# Designing a minibinder against an archaeal ribosomal-protein-alanine N-acetyltransferase

Target, archaeal ribosomal-protein-alanine N-acetyltransferase: MRRIKIESASTTDLQILYKIERECFSSEAFSIEELSFLIRNPNSISLMAKIGKEIAGFIIGLVYNRESEKIGHILTLDVAKKYRRKGVAMELMKKLEEKFREKKVEECFLEVRIDNEAAKSLYRKLGYREITCLKDYYGSGVHGIRLKKVLI

Starting binder: NWILDALGIYLPDDIAAAVVDYARDEELEIEGIYDVLKERYNYYAENGGVSEETLEKLKDVLILIRVLRPR

In silico complex, binder last:
Amino acid sequence: MRRIKIESASTTDLQILYKIERECFSSEAFSIEELSFLIRNPNSISLMAKIGKEIAGFIIGLVYNRESEKIGHILTLDVAKKYRRKGVAMELMKKLEEKFREKKVEECFLEVRIDNEAAKSLYRKLGYREITCLKDYYGSGVHGIRLKKVLI
Amino acid sequence: NWILDALGIYLPDDIAAAVVDYARDEELEIEGIYDVLKERYNYYAENGGVSEETLEKLKDVLILIRVLRPR
């Protein structure tokens, strides 16, 4: 099994990350300008997974304060179709959580479609819990759910 | 809401407070907040009235709101 290596993303990776983003999100994909903003933003953490020389996926989290609490929020988790079901998402999540802890992030939040069983299974294995239903957010009967994990 | 809290990180304090207060007073949803800020950005970009630094920060907030929406 080839080793998954997690690295910081930079603007030199932008075109490849955008291709993966388009593959994962189609019309809802971040624009190249939005990805560039996130990669350069000092309050974002952008990580990519490599298998060999290929970028297999990436993750972007945002760090911000809420009252007296430091919050991590996962904005996107992308795995290229070719590399799915090989542990890439799990490794990206684990590394981002490590980076969040280094920055003293106390809680981590994300949202997911209620019908995305693979992502829900992944987050449950990592210890995330459902805290809010976003009723009909993705369409009639297609709810979003907000998940939370306490990191420290 | 957490989007309003995140806006405070990226804007000068006086502008962030004004946006947050306005959004709360009008009970705006995120799309309404985006529309108001976009209108203000376009107005200032066309007519002046704020520094270039403030205009750049307002642009960054518009991008931030778009990327914070759950997908």
């Amino acid at each position: 099994m080839r080793r998954i290596k997690i690295e910081s993303a930079s603007t030199t990776d932008l075109q490849i990350l955008y291709k993966i983003e388009r593959e994962c999100f189609s019309s809802e994909a971040f624009s190249i300008e939005e990805l560039s903003f996130l990669i350069r933003n000092p309050n974002s953490i952008s990580l990519m997974a490599k298998i060999g020389k290929e970028i297999a996926g990436f993750i972007i989290g945002l760090v911000y304060n809420r009252e007296s609490e430091k919050i991590g929020h996962i904005l996107t988790l992308d795995v290229a179709k070719k590399y799915r079901r090989k542990g890439v998402a799990m490794e990206l999540m684990k590394k981002l959580e490590e980076k969040f802890r280094e920055k003293k992030v106390e809680e981590c939040f994300l949202e997911v479609r209620i019908d995305n069983e693979a992502a829900k299974s992944l987050y449950r294995k990592l210890g995330y819990r459902e805290i809010t239903c976003l009723k009909d957010y993705y369409g009639s009967g297609v709810h979003g759910i907000r998940l939370k994990k306490v990191l420290i | 809401n957490w989007i309003l809290d995140a806006l405070g990180i990226y804007l000068p304090d006086d502008i962030a407070a004004a946006v947050v207060d306005y959004a709360r007073d009008e009970e705006l949803e995120i799309e309404g907040i985006y529309d108001v800020l976009k209108e203000r950005y376009n107005y200032y970009a066309e007519n002046g009235g704020v520094s270039e630094e403030t205009l750049e920060k307002l642009k960054d907030v518009l991008i931030l709101i778009r990327v914070l929406r759950p997908r």

All structures and binding effects described here were predicted by computation, and none was measured.

## Helix 4 and the target's F30–L38 stretch

Round 1 tried K59Y/V67H in the binder's helix 4. K59 had formed a salt bridge with target E33, while V67 had rested against target F30, E34 and L38. The pair was predicted to destabilize the complex greatly, and the starting design was kept. No reliable binding pose emerged, but losing a charge pair and putting a polar ring beside hydrophobic residues may both have contributed.

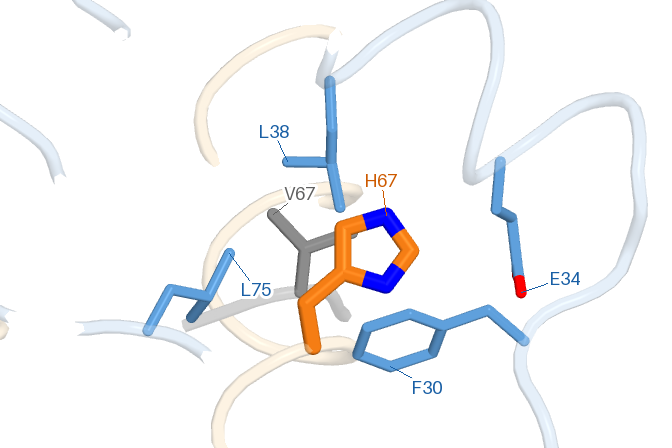
V67H beside target F30, E34, L38 and L75, with the old side chain gray, the new one orange and target residues blue. The close-ups each come from a single predicted structure, whose polar contacts are dashed; the text counts only contacts that most of the models share.

Round 2 made R66V/V67I, replacing the same valine and an arginine that had paired with target E34. A less stable complex was predicted, so neither replacement stayed. I67 additionally reached target F37, but V66 only grazed E34, and binder P70 lost its backbone hydrogen bond to target Y137. The lost polar interactions probably outweighed the added packing.

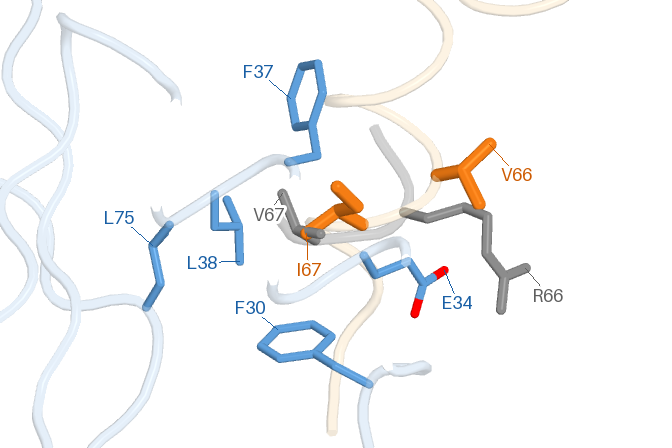
R66V/V67I near target F30, E34, F37 and L38.

Round 3 combined V20L/L64F/V67T. V20, in helix 2, had no lasting target contact, L64 only brushed target F37 and L62, and V67 lay against target F30, E34 and L38. Together they were predicted to stabilize the complex greatly, and all three entered the best design so far.

F64 now packed against F37 and L62, T67 kept the valine's partners, and L20 stayed off the interface. Elsewhere, binder D5, L68 and R69 gained contacts, while P70 and R71 lost some. The larger ring at 64 plausibly filled space that leucine had left open, although its contribution was not isolated.

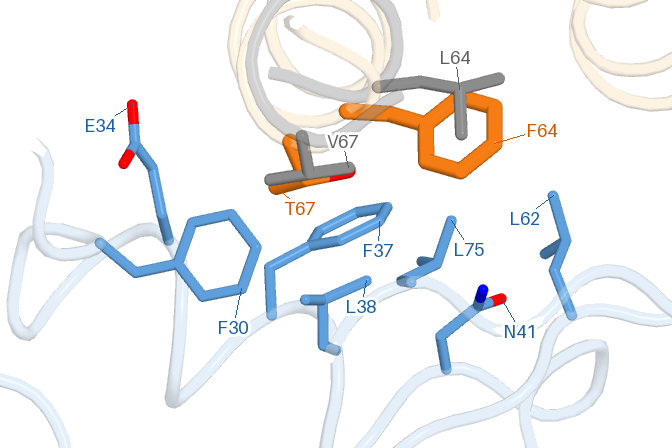
L64F/V67T among target F30, E34, F37, L38 and L62.

## The two ends of helix 1

Round 4 introduced W2F/I15Y/T67A. W2 had lain against target Y64 and H73, T67 against target F30, E34 and L38, and loop residue I15 had no regular partner. The prediction was a strongly destabilized complex, and the set was dropped. The binder shifted, F2 and Y15 made no persistent contact, and A67 touched target F30 and L75. Shrinking two interface side chains together may have unseated the binder.

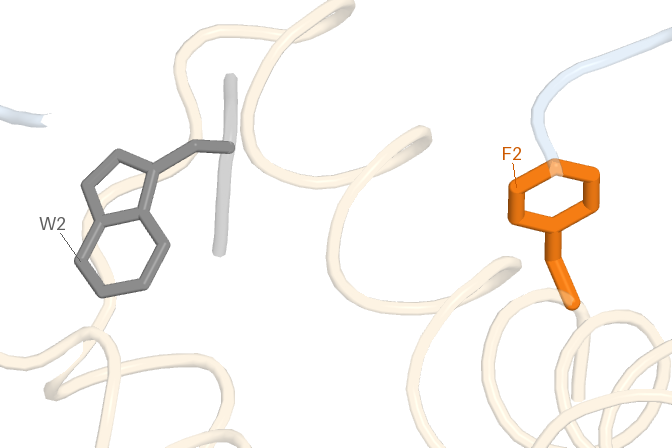
W2F, with the old binder laid onto the new pose and no target residue near enough to draw.

Round 5 revisited those two interface positions with W2Y/D14K/T67A, where loop residue D14 had no steady partner. This set too was predicted to destabilize the complex greatly and was discarded. The pose moved again, leaving Y2 and K14 without lasting contacts and A67 on target F30 alone. Both shifted variants combined alanine at 67 with a smaller ring at 2, suggesting a shared cause.

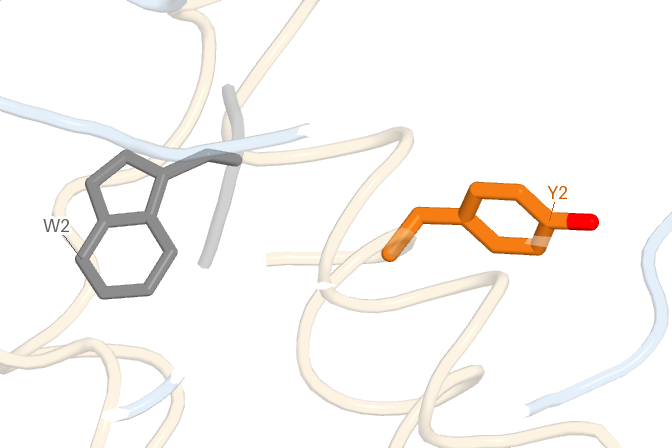
W2Y, with the old binder overlaid on the new pose and no target residue within drawing range.

Round 6 tested I9P/E26Q. By then I9, in helix 1, lay against target N43, while E26 in helix 2 had no consistent contact. These replacements were predicted to stabilize the complex and joined the best design so far. Neither new residue held on to the target, but binder Y10 gained packing against target F37. Proline, which restricts the backbone, may have repositioned its neighbour, though the contacts offered no direct explanation.

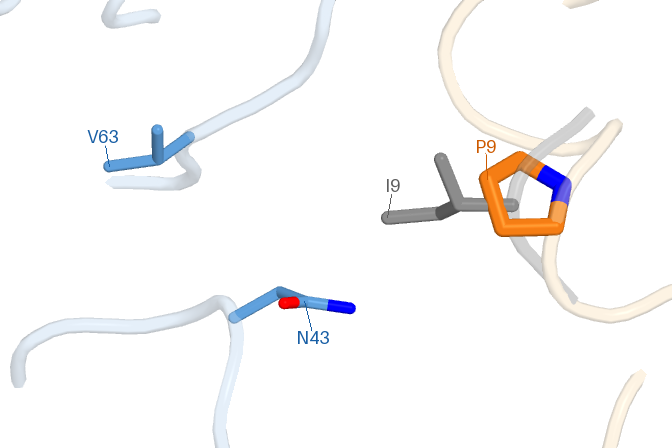
I9P near target N43 and V63.

## The C-terminal loop together with helix 1

Round 7 paired W2L/R69K. Besides W2's packing on target Y64 and H73, this involved the loop residue R69, which hydrogen-bonded to the backbone of target E28 and A29, lay against F30 and formed a salt bridge with E34. Strong destabilization was predicted, and the pair was rejected. L2 touched target R66, H73 and R146, while K69 found no stable partner. Lysine kept the charge but lacked arginine's flat, hydrogen-bonding guanidinium group, which this site probably needed.

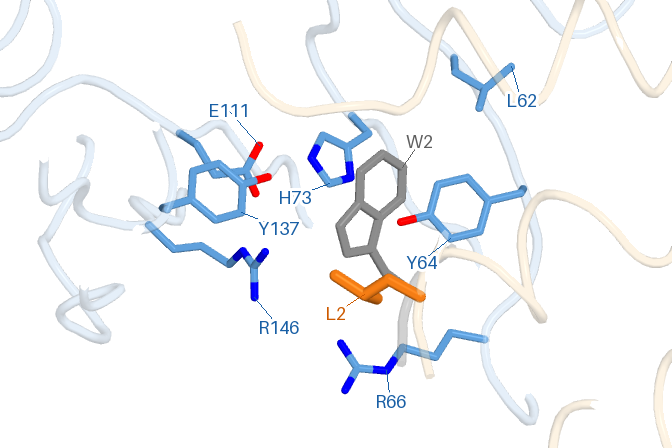
W2L beside target Y64, R66, H73 and R146.

Round 8 brought Y10M/R69F/P70Y. Y10 had packed on target F37 and N41 and hydrogen-bonded to N41 and N43, R69 had held its polar network, and P70 had rested on target Y137 and Y138. The complex was predicted to be far less stable, so nothing was retained. The pose was uncertain, but neither methionine nor phenylalanine could have reproduced the old side-chain hydrogen bonds.

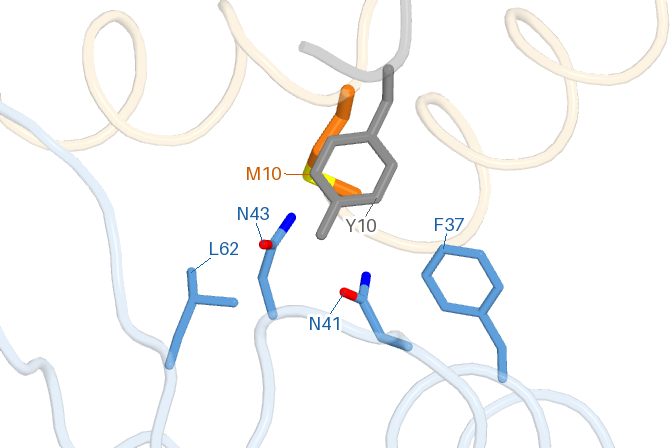
Y10M near target F37, N41 and N43.

Round 9 made D5N/R69D/R71K. Alongside R69, it changed D5, which touched target Y64 and R66, and R71, which paired with target E21, packed on F25 and F30 and hydrogen-bonded to T76. Predicted to destabilize the complex severely, the set was dropped. No dependable pose resulted, though an aspartate at 69 would likely be repelled by target E34.

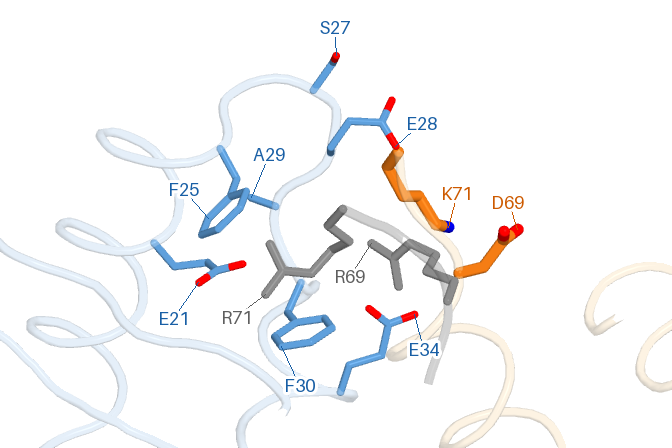
R69D/R71K laid onto the earlier design's pose, near target E21, F25, E28, F30 and E34.

## The contact faces of helices 1 and 4

Round 10 tried W2F/Y10L, replacing the rings that met target Y64 and H73, and target F37, N41 and N43, respectively. The pair was predicted to destabilize the complex and was not kept. F2 preserved the tryptophan's partners, whereas L10 only skimmed the tyrosine's. That pointed to position 10 as the likelier cause, and suggested that W2F alone did not explain the shift in round 4.

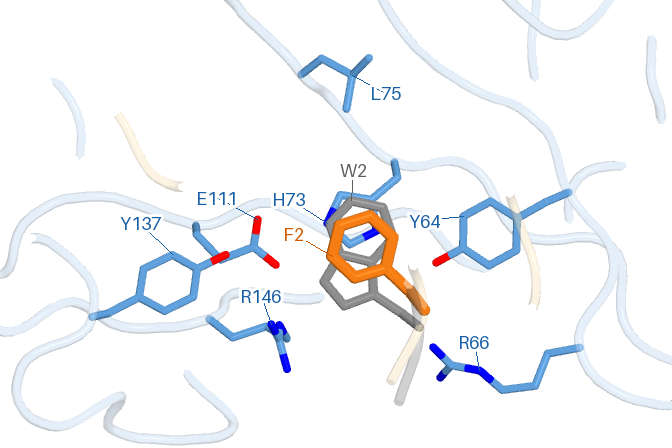
W2F beside target Y64, H73 and R146.

Round 11 combined W2F/F64I/T67M. W2 had sat on target Y64 and H73, F64 on target F37, L38 and L62, and T67 on target F30, E34 and L38. A large predicted loss of stability ruled the set out. The binder could not be placed confidently; perhaps branched isoleucine and long methionine fitted the adjoining surfaces poorly.

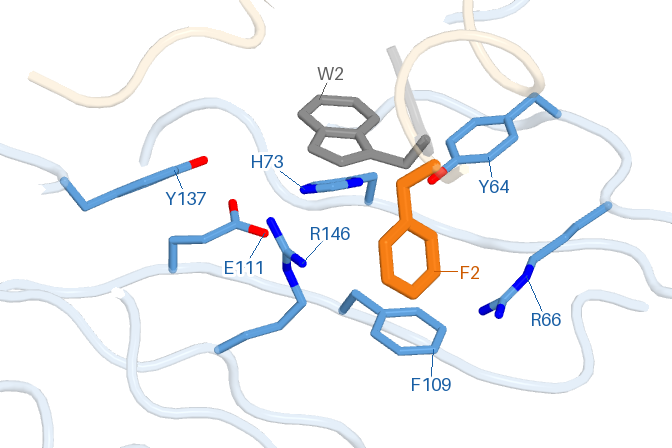
W2F among target Y64, H73, F109 and Y137.

Round 12 introduced D5G/I63Y. D5 had contacted target Y64 and R66, and I63 had packed against target E33, E34 and F37. These replacements were predicted to destabilize the complex sharply and were discarded. With no trustworthy pose, the cause remained open: glycine may have loosened helix 1, or tyrosine may have crowded the interface.

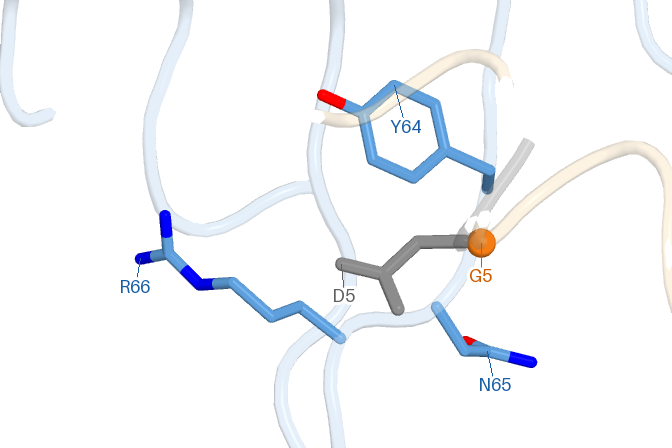
D5G laid onto the earlier design's pose, beside target Y64, N65 and R66.

## Polar contacts around target E34 and N41

Round 13 tested Y10F/D60N/R69V. Y10 and D60 had both touched target F37, Y10 had also bonded to target N41 and N43, and R69 had engaged target E28, A29, F30 and E34. The complex was predicted to be greatly destabilized, and the best design so far stood. F10 and N60 kept their packing, but the tyrosine's hydrogen bonds vanished and V69 merely brushed target Y137. Packing apparently could not substitute for the polar contacts.

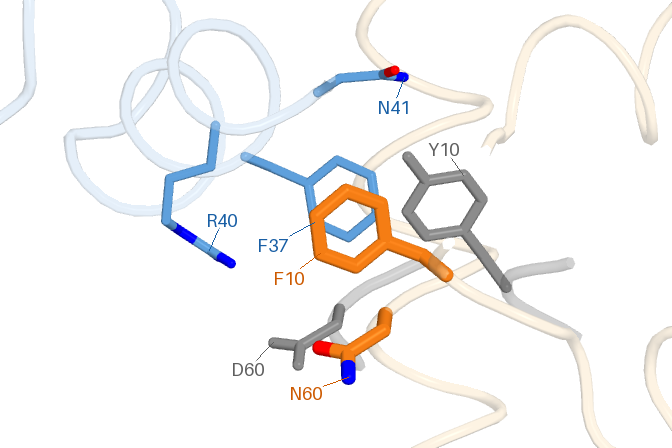
Y10F/D60N near target F37, R40 and N41, with the old binder laid onto the new pose.

Round 14 made Y10H/R66Y/T67I, changing that same tyrosine, the binder's helix 4 salt bridge to target E34, and the threonine on target F30, E34 and L38. Strong destabilization was again predicted, and nothing carried forward. H10 retained only target N43, Y66 hardly reached E34, and I67 added F37, while binder R69 lost some contacts. As in round 2, extra bulk at 67 seemingly failed to offset the losses around it.

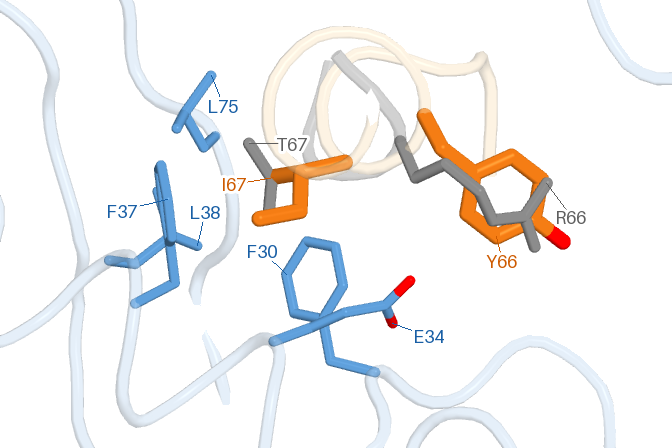
R66Y/T67I beside target F30, E34, F37 and L38.

## Packing against the target's strands

Round 15 tried W2S/R69A, replacing the ring on target Y64 and H73 and the arginine linking target E28, A29, F30 and E34. The pair was predicted to destabilize the complex greatly and was set aside. No convincing pose was found, plausibly because such short side chains could reach neither patch.

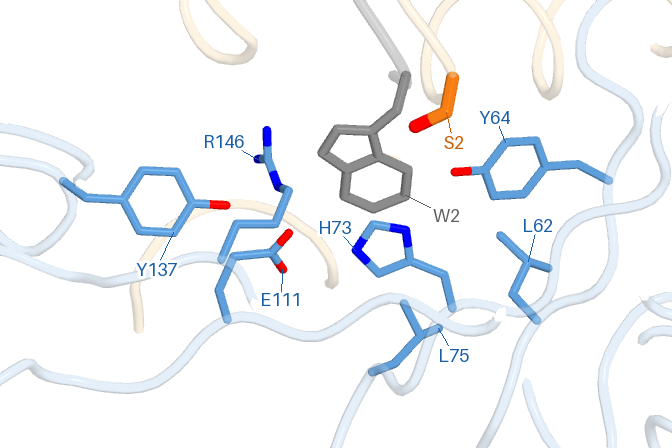
W2S laid onto the earlier design's pose, near target L62, Y64 and H73.

Round 16 combined A6Y/F64L/R69E. A6 had touched target Y64, F64 had covered target F37, L38 and L62, and R69 had held its network around target E34. The prediction was a far less stable complex, so the set was rejected. Y6 added target L62, but L64 kept only F37 and E69 had no lasting contact. Reduced packing at 64 and charge reversal at 69 probably both mattered.

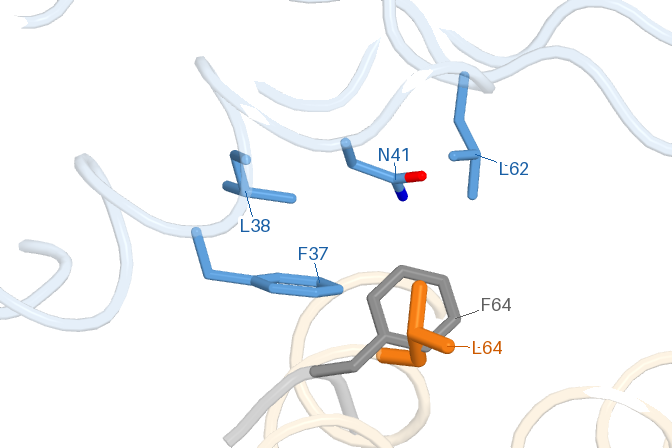
F64L among target F37, L38, N41 and L62.

Round 17 paired W2M/F64L, replacing the rings on target Y64 and H73 and on target F37, L38 and L62. It was predicted to destabilize the complex strongly and was not adopted. M2 met target H73, F109 and R146 but left Y64, and L64 again held only F37. Hydrophobic character alone seemed insufficient without the broad aromatic surfaces.

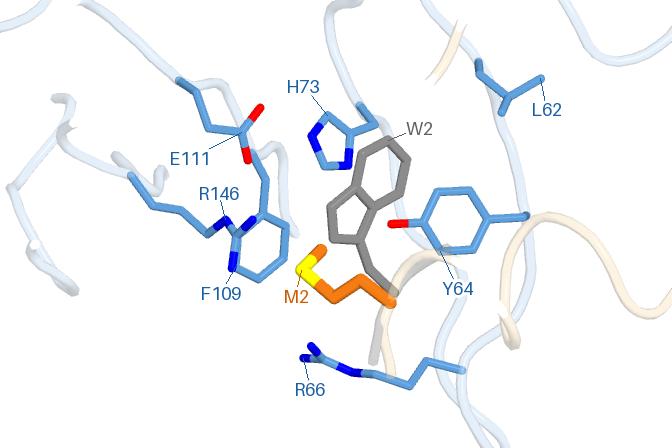
W2M beside target Y64, H73, F109 and R146.

## The whole interface

The overall best design came from round 6 and carried I9P/V20L/E26Q/L64F/V67T. Its complex was predicted to be far more stable than the starting one, with a confidently modelled interface.

Final binder: NWILDALGPYLPDDIAAAVLDYARDQELEIEGIYDVLKERYNYYAENGGVSEETLEKLKDVLIFIRTLRPR

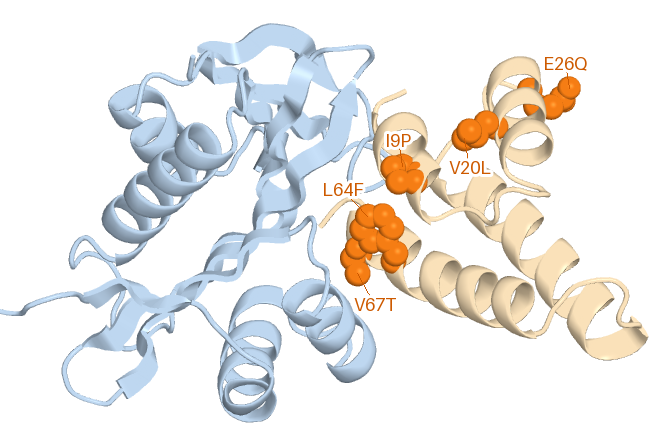
The final complex, with the target pale blue, the binder pale orange and side chains that differ from the start as orange spheres.

The predictions favored a binder whose helix 4 covered the target's F30, F37, L38 and L62 surface with an aliphatic I63, an aromatic F64 and a compact T67, while binder R66 paired with target E34. In helix 1, they favored tryptophan at 2 against target Y64 and H73, and tyrosine at 10, following P9, to combine packing with hydrogen bonds to target N41 and N43. In the C-terminal loop, they favored arginines at 69 and 71, which joined salt bridges to target E34 and E21 with hydrogen bonding and packing.

Because replacements always came in groups, these individual preferences remained inferences. The predictions argued against smaller side chains at 2, aliphatic ones at 64, alanine or bulky residues at 67, and giving up Y10 or any of the interface arginines, even for lysine.